# Fitting a nanobody to a Burkholderiales transposase

An aspartate stands out on this Burkholderiales transposase, a negative charge on a helix otherwise lined with threonines and hydrophobic side chains. That helix, with nearby loops and strands, is the site for a nanobody binder. All structures and binding effects here are computed, not measured, and may be mistaken.

Target sequence: MRRLAARVARVIRIDEVWLAVDPLDMRAGFDTALARVITVFGAAHPHHAYLFANRRANRLKVLVHDGIGIWLAARRLNEGQFVWPHAGSEPKQHALTQEQLAGLVVGLPWQRIGPNGVIRVV

Starting binder: EVQLVESGGGLVQPGGSLRLSCAASGYTVSTRYTGWYRQAPGKGREFVAAIDSGGSTDYADSVKGRFTISRDNSKNTVYLQMNSLRAEDTAVYYCAALLRRGPFRLYWGQGTQVTVSS

This is the structural model for those sequences.
């Protein structure tokens, strides 16, 4: 029981975080989101997280392949929007640090976060 | 061996209709995701519509209300009914299957040309 509980606590490990610029319909199910990851990023790598927003950028979906299965999480801000690149802009994808992800999910300008940025997330 | 063969493309006037077929072999359409994608000249391949194993459907915003995806499990075939066609729907249409053969992969058909022109 104790060993199983520890495994459950570690089920979502994220090594890399990727953002897709072009929007995803938030009604998309697991397979549609997974197919989009493959078309945008070439593959769905284990322990990578893939971020999509709707056109309005007020809803976020995160897809994670954990080596065993697929996790799909949804997030909506009570007010405001996620800071997202304009649909159709280049580059079509961005890598995020863990600190940038933490800022993104609360609606901060995540590109300004990090060693070369002006914002730190605590 | 997975094979997907699209048919039903052609030339149609704006406002017209076409029905595309994707005949599948090497997997059962009722047990997997099958999707339609399209590629206009000089553009990347874009999502159009999909149907999953449970029969749930997804559509790109640009085609909602005009296109309907369906399947006939007895013929192992997925359909795309396209109504109210516009010039911007002109593209090669591909069907794709999401299968796990080792990693998850998309398997693609050869495509069928749809041209909407007066």
């Amino acid at each position: 029981m104790r060993r199983l509980a520890a495994r459950v606590a570690r089920v979502i490990r994220i090594d890399e975080v990727w953002l897709a610029v072009d929007p995803l319909d938030m009604r998309a199910g697991f397979d549609t989101a997974l197919a989009r990851v493959i078309t945008v990023f070439g593959a769905a790598h284990p322990h990578h997280a893939y971020l999509f927003a709707n056109r309005r950028a007020n809803r976020l979906k995160v897809l994670v392949h954990d080596g065993i299965g697929i996790w799909l999480a949804a997030r909506r801000l009570n007010e405001g929007q996620f800071v997202w690149p304009h649909a159709g802009s280049e580059p079509k994808q961005h890598a995020l640090t863990q600190e940038q992800l933490a800022g993104l999910v609360v609606g901060l300008p995540w590109q300004r976060i990090g060693p070369n940025g002006v914002i730190r997330v605590v | 061996e997975v094979q997907l063969v699209e048919s039903g493309g052609g030339l149609v006037q704006p406002g017209g209709s076409l029905r595309l077929s994707c005949a599948a072999s090497g997997y059962t359409v009722s047990t997997r995701y099958t999707g339609w994608y399209r590629q206009a000249p000089g553009k990347g391949r874009e999502f159009v519509a999909a149907i999953d194993s449970g029969g749930s459907t997804d559509y790109a915003d640009s085609v909602k209300g005009r296109f309907t995806i369906s399947r006939d499990n007895s013929k192992n075939t997925v359909y795309l009914q396209m109504n109210s066609l516009r010039a911007e729907d002109t593209a090669v249409y591909y069907c794709a299957a999401l299968l796990r053969r080792g990693p998850f992969r998309l398997y693609w058909g050869q495509g069928t040309q749809v041209t909407v022109s007066s």

Numbering runs sequentially along each chain and follows no antibody scheme. Every replacement is in the binder, and each variant is compared with the running best, initially the starting design.

## 1. L98→I and F104→T

Problem. Do L98→I and F104→T together strengthen binding to the target?

Solution. No, predicted binding gets much weaker. In the binder's CDR3 loop, L98 lies against target D31 and L34, and F104 also meets L34. The variant has no reliable placement. Reshaping one side chain and removing the other's ring may uncover that leucine, but neither replacement can be blamed alone.

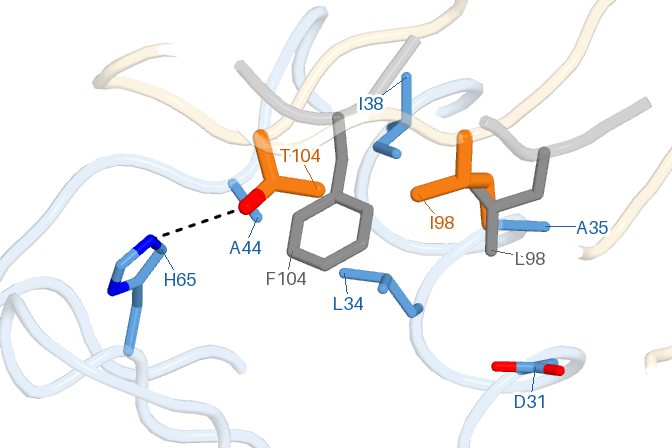
L98→I and F104→T near target D31, L34, A35 and I38, with old side chains gray, new ones orange and target residues blue. Here and below, any dashes link polar atoms that lie close in one sampled model; some don't hold up in repeat predictions, and the text doesn't count them.

## 2. D58→Y

Problem. Would you expect D58→Y, in CDR2, to loosen the binder's hold?

Solution. No, the modelled hold tightens. The aspartate touches and hydrogen-bonds to target T32, whereas tyrosine spreads across R27, A28 and T32. Elsewhere, binder F47 leaves target T32, and target D25 loses both its salt bridge with binder K64 and its unfavorable closeness to binder D61. The ring's broader coverage plausibly outweighs the lost bonds. Y58 joins the running best.

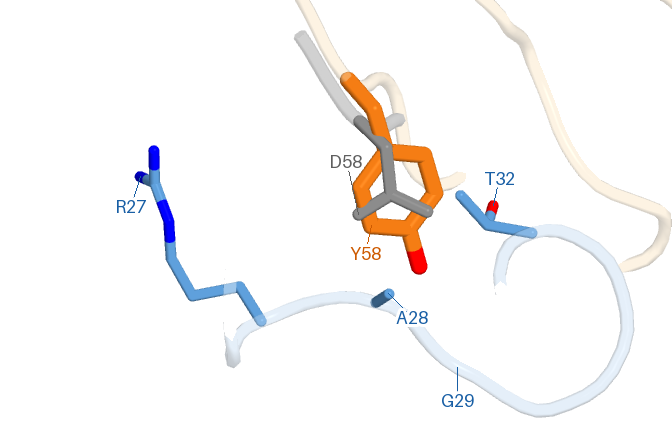
D58→Y beside target R27, A28, G29 and T32.

## 3. T34→S and F104→Y

Problem. Would the binder bind better or worse after T34→S and F104→Y?

Solution. Better, by prediction. Binder position 34, in CDR1, has no lasting target contact as either residue. At 104, tyrosine keeps phenylalanine's contacts with target L34 and I70 while adding a hydroxyl. These contacts neither explain the gain nor show which replacement supplies it. Both are carried forward.

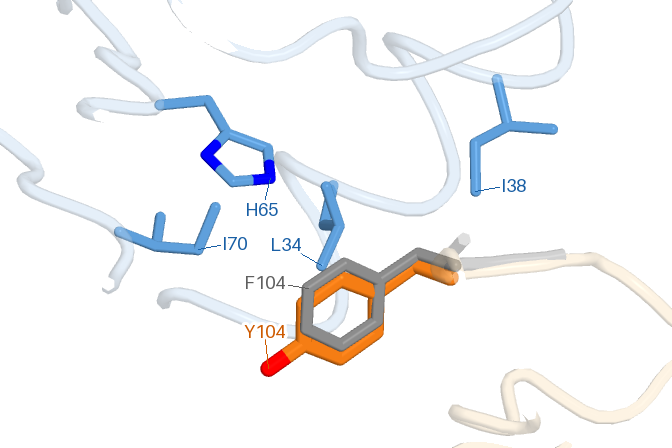
F104→Y among target L34, I38, H65 and I70.

## 4. R105→G

Problem. After R105→G, in CDR3, does binding to the target go down?

Solution. Yes, predicted binding drops steeply. The arginine only grazes target I38, yet the glycine variant finds no dependable position on the target. So small a contact hardly explains this. Glycine may make the backbone too flexible between binder Y104 and L106, which both touch the target.

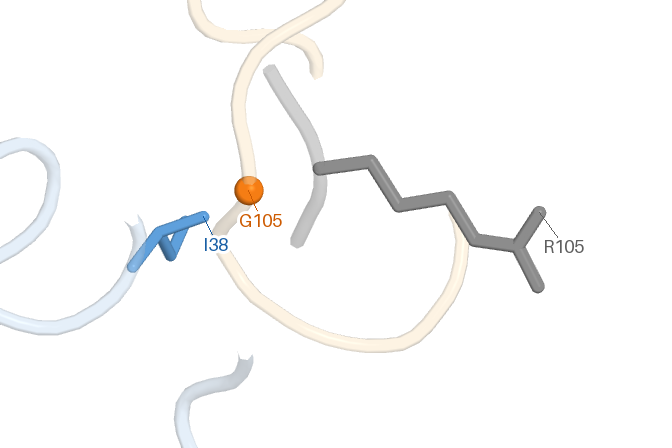
R105→G near target I38, with the variant superimposed on the earlier design's pose.

## 5. Y33→N

Problem. True or false: Y33→N, in CDR1, would cost the binder some of its binding.

Solution. True, a great deal is lost in the prediction. Y33 rests across target D31, T32 and A35, while the asparagine variant cannot be placed with confidence. A short, polar amide probably cannot cover the helix as a broad ring does.

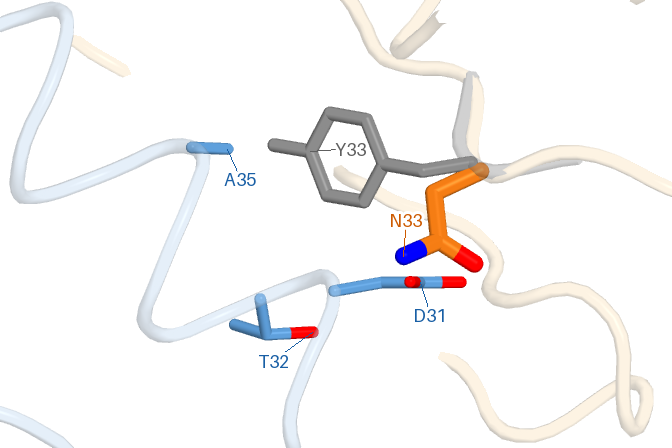
Y33→N by target D31, T32 and A35, with the variant superimposed on the earlier design's pose.

## 6. L98→A

Problem. Could you say whether the binder attaches better after L98→A?

Solution. No, it is expected to attach far less well. Leucine reaches target D31 and L34, and with alanine the model settles on no convincing complex. Trimming the side chain to a methyl group likely leaves a hollow against the helix.

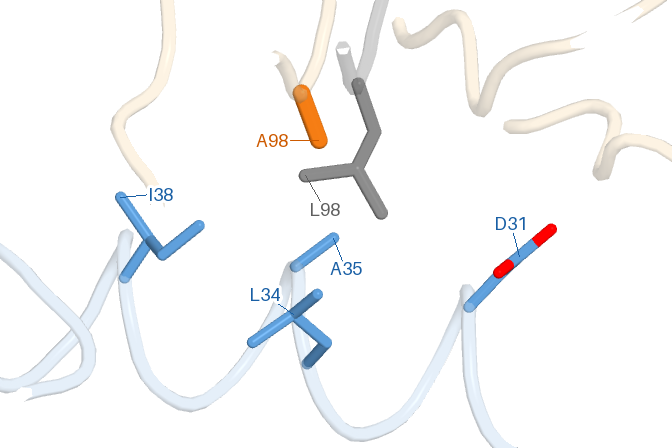
L98→A facing target D31, L34, A35 and I38.

## 7. L98→F

Problem. Does L98→F strengthen binding to the target?

Solution. No, predicted binding gets weaker. Phenylalanine keeps leucine's contacts with target D31 and L34 and adds I38. Binder R100 also gains a salt bridge with target D31, and binder Y104 reaches target H65. These additions do not account for a loss. Perhaps the space suits leucine's size and shape, so that a rigid ring crowds it. L98 stays.

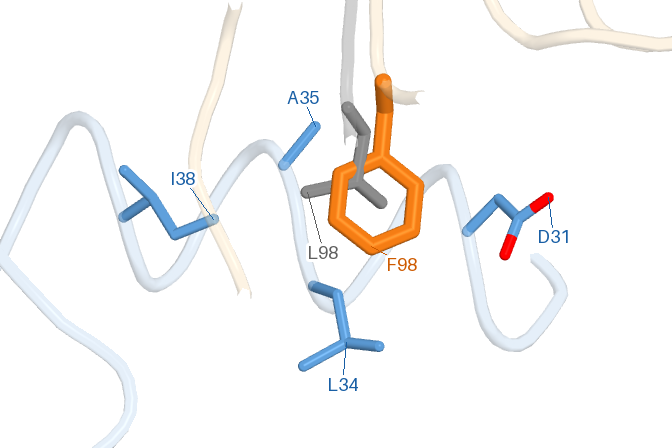
L98→F facing target D31, L34, A35 and I38.

## 8. L106→V

Problem. Would you expect L106→V, in CDR3, to loosen the binder's hold?

Solution. Yes, the computed hold loosens greatly. L106 sits against target I38, and the valine variant has no trustworthy pose. Valine is also hydrophobic, but it is shorter and branches next to the backbone, so it may fail to reach the isoleucine.

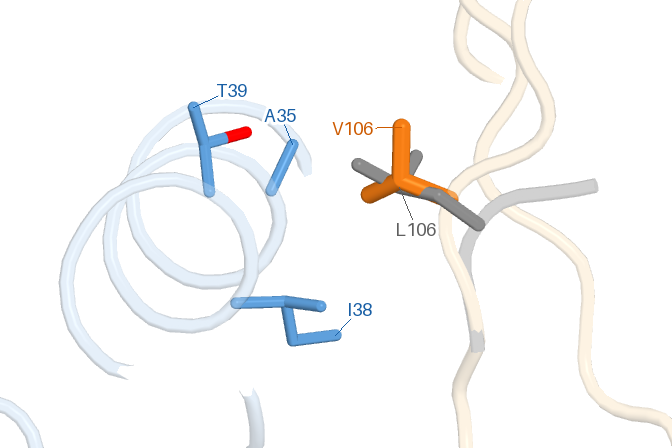
L106→V near target A35, I38 and T39.

## 9. Y104→M

Problem. Would the binder bind better or worse after Y104→M?

Solution. Much worse, according to the model. Tyrosine spans target L34 and I70, while methionine keeps only L34. New contacts from binder L106 to target A35 and binder W108 to target T39 do not compensate. A slim, flexible chain seems a poor substitute for a flat ring between helix and strand.

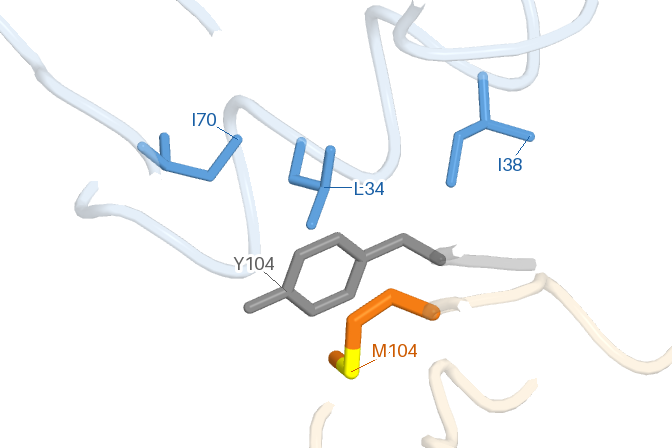
Y104→M near target L34, I38 and I70.

## 10. Y104→L

Problem. After Y104→L, does binding go down?

Solution. Yes, it is predicted to fall sharply. Where tyrosine links target L34 and I70, leucine leaves the binder's placement uncertain. Hydrophobic character alone appears insufficient here, and the ring's length and flat face probably matter. The running best keeps Y104.

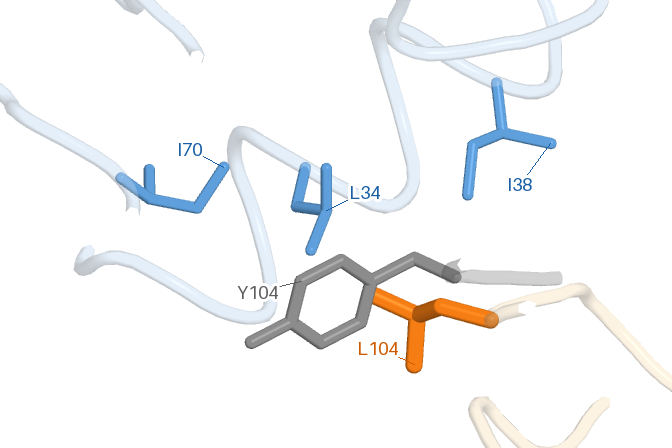
Y104→L near target L34, I38 and I70.

## 11. G102→L

Problem. True or false: G102→L, in CDR3, would cost the binder some of its binding.

Solution. False, it gains predicted binding. Glycine makes no persistent target contact, and leucine just brushes target H65 and G67. Meanwhile binder L98 adds target A35, and binder R100 settles against target D31 in a salt bridge. Since leucine itself touches so little, it may help by steadying the loop. This variant becomes the running best.

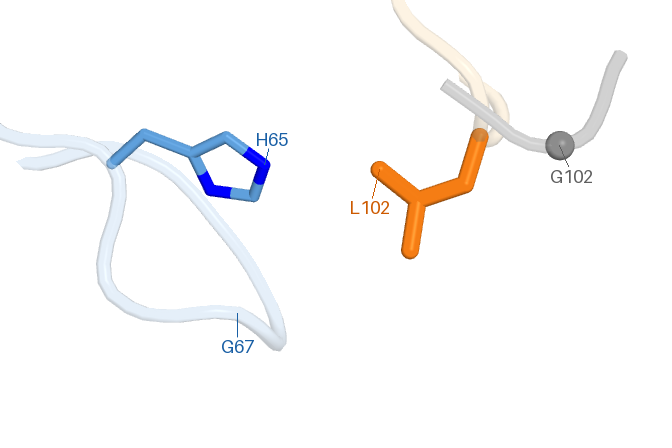
G102→L beside target H65 and G67.

## 12. R32→Y and S56→T

Problem. Could you say whether the binder attaches better after R32→Y and S56→T?

Solution. No, modelled attachment is about as before. Binder position 32, in CDR1, makes no steady contact with either side chain. In CDR2, threonine's extra methyl group turns serine's faint touch on target R27 into a fuller one, but the pair brings no net benefit. Neither replacement is kept.

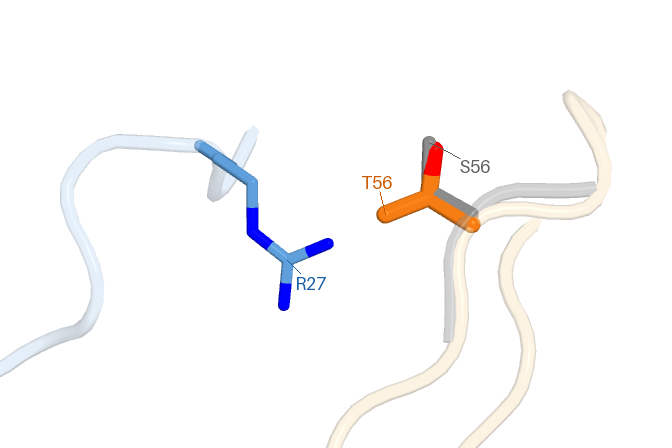
S56→T beside target R27.

## 13. Y104→M with L102 present

Problem. Does Y104→M strengthen binding now that the binder carries L102?

Solution. No, predicted binding gets weaker. In this running best, tyrosine meets target L34, H65 and I70. Methionine holds L34 and I70 but misses H65, and binder R100 no longer lies snugly against target D31. The loss is smaller than in variant 9, perhaps because I70 stays covered, but the ring is still preferred.

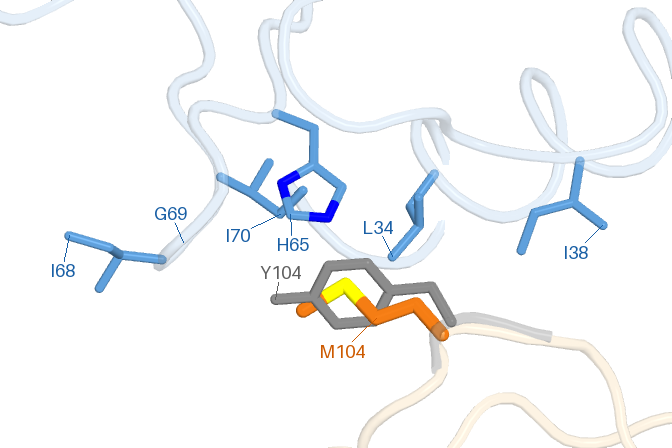
Y104→M among target L34, I38, H65, I68, G69 and I70.

## 14. Y104→R

Problem. Would you expect Y104→R to loosen the binder's hold?

Solution. Yes, it loosens severely in the model. Arginine keeps target L34 and forms a salt bridge with D31, but abandons H65 and I70. Binder R100 loses its own contact and salt bridge with that aspartate, while binder W108 gains target T39. In effect, one salt bridge replaces another, apparently at the price of the ring's coverage.

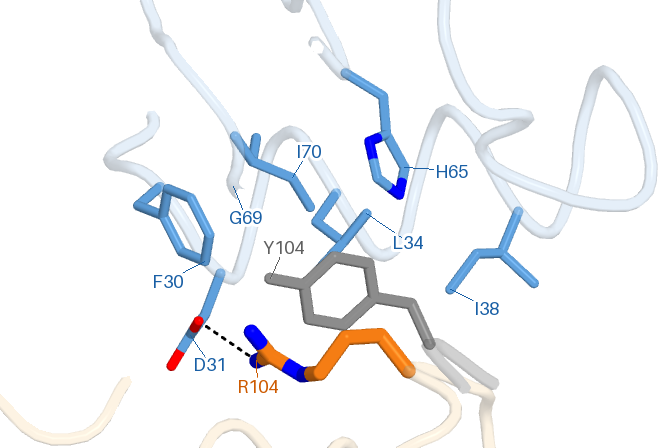
Y104→R among target F30, D31, L34, H65 and I70.

## 15. Y33→R and R100→I

Problem. Would the binder bind better or worse after Y33→R and R100→I?

Solution. Far worse, the prediction suggests. The pair removes the ring lying over target D31, T32 and A35 along with the arginine paired to D31, and no credible pose emerges. Variant 5 suggests that losing Y33 could be enough, but the two effects are not separated here.

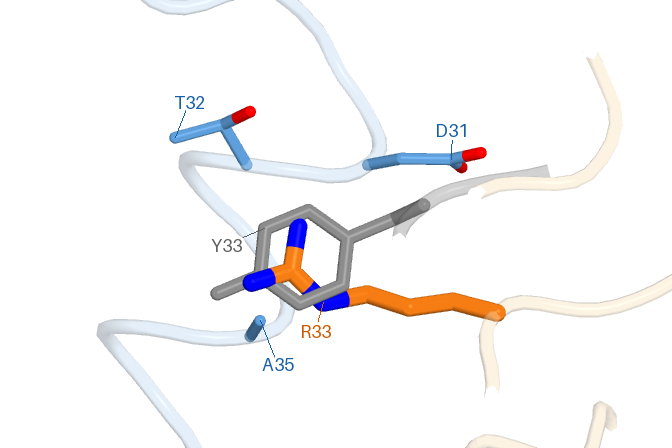
Y33→R by target D31, T32 and A35.

## 16. R32→Y

Problem. After R32→Y alone, does binding go down?

Solution. No, computed binding stays level. Neither side chain engages the target consistently, which probably explains why exchanging a charge for a ring matters so little. Read with variant 12, this suggests that S56→T is also roughly neutral. Binder R32 stays.

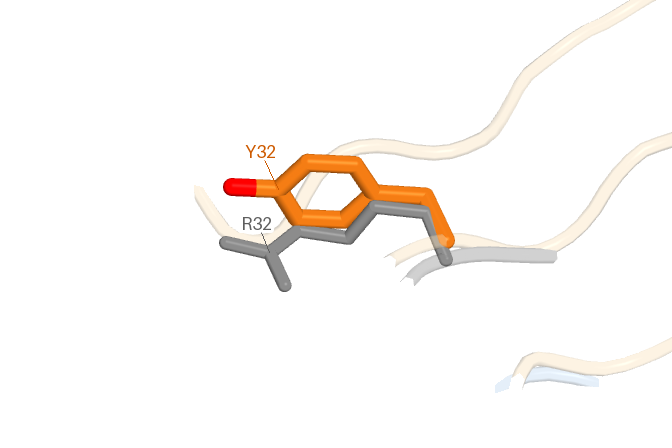
R32→Y, with no target residue close enough to draw.

## 17. L106→F

Problem. True or false: L106→F would cost the binder some of its binding.

Solution. False, predicted binding is retained at about the same level. Phenylalanine keeps leucine's contact with target I38 and adds A35. Binder Y37 gains a hydrogen bond to target T39, while binder L98 shifts from target D31 toward I38. The position seems to need a certain reach, with no reward for extra bulk. L106 stays.

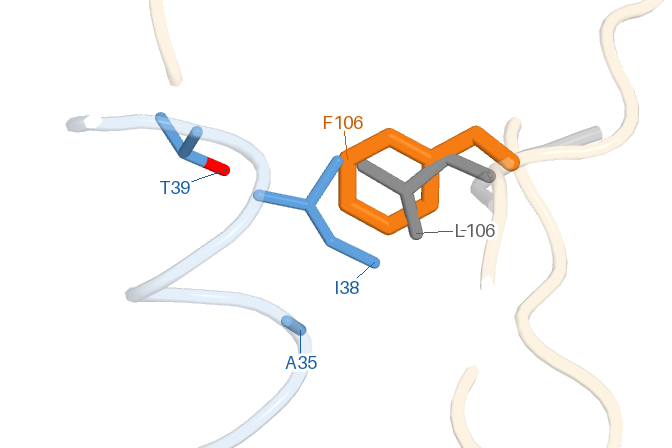
L106→F near target A35, I38 and T39.

## The best design

Variant 11 is the best overall, combining T34→S, D58→Y, G102→L and F104→Y. It is predicted to bind far better than the starting design, with a confidently modelled interface.

Final binder: EVQLVESGGGLVQPGGSLRLSCAASGYTVSTRYSGWYRQAPGKGREFVAAIDSGGSTYYADSVKGRFTISRDNSKNTVYLQMNSLRAEDTAVYYCAALLRRLPYRLYWGQGTQVTVSS

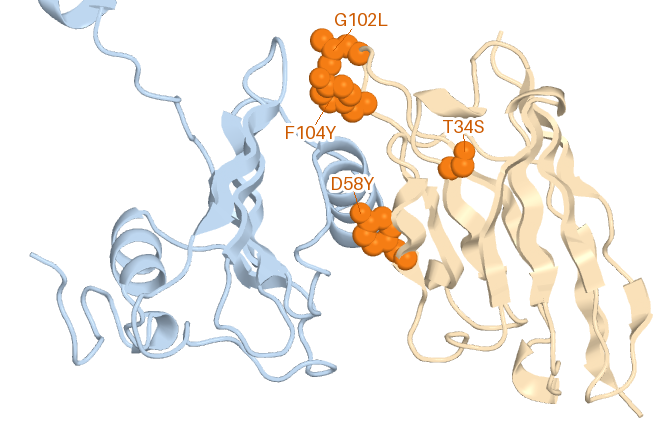
The whole final complex, with the target pale blue, the binder pale orange and side chains that differ from the start as orange spheres.

## What this target wants

The predictions favor covering the target helix with well-fitted aromatic and hydrophobic side chains. Binder Y33 lies over target D31, T32 and A35. Position 98 prefers leucine against D31, L34 and A35, and position 106 accepts leucine or phenylalanine against I38. Position 104 favors an aromatic ring, with tyrosine joining target L34 to H65 and I70.

Beside the helix, tyrosine is favored over aspartate at binder 58, covering target D25, R27, A28 and T32 and hydrogen-bonding to the R27 backbone. Binder T57 adds a backbone hydrogen bond to R27, and binder Y37 touches target T39. Salt bridges link binder R100 to target D31 and binder D61 to target R55, though neither binder residue is tested alone. Leucine is favored over glycine at binder 102, possibly for loop shape.

The predictions argue against removing the rings at binder 33 or 104, shrinking 98 or 106, enlarging 98, or putting glycine at 105. They also caution that an added contact or salt bridge need not improve a design, particularly when it comes at the expense of a well-fitted side chain.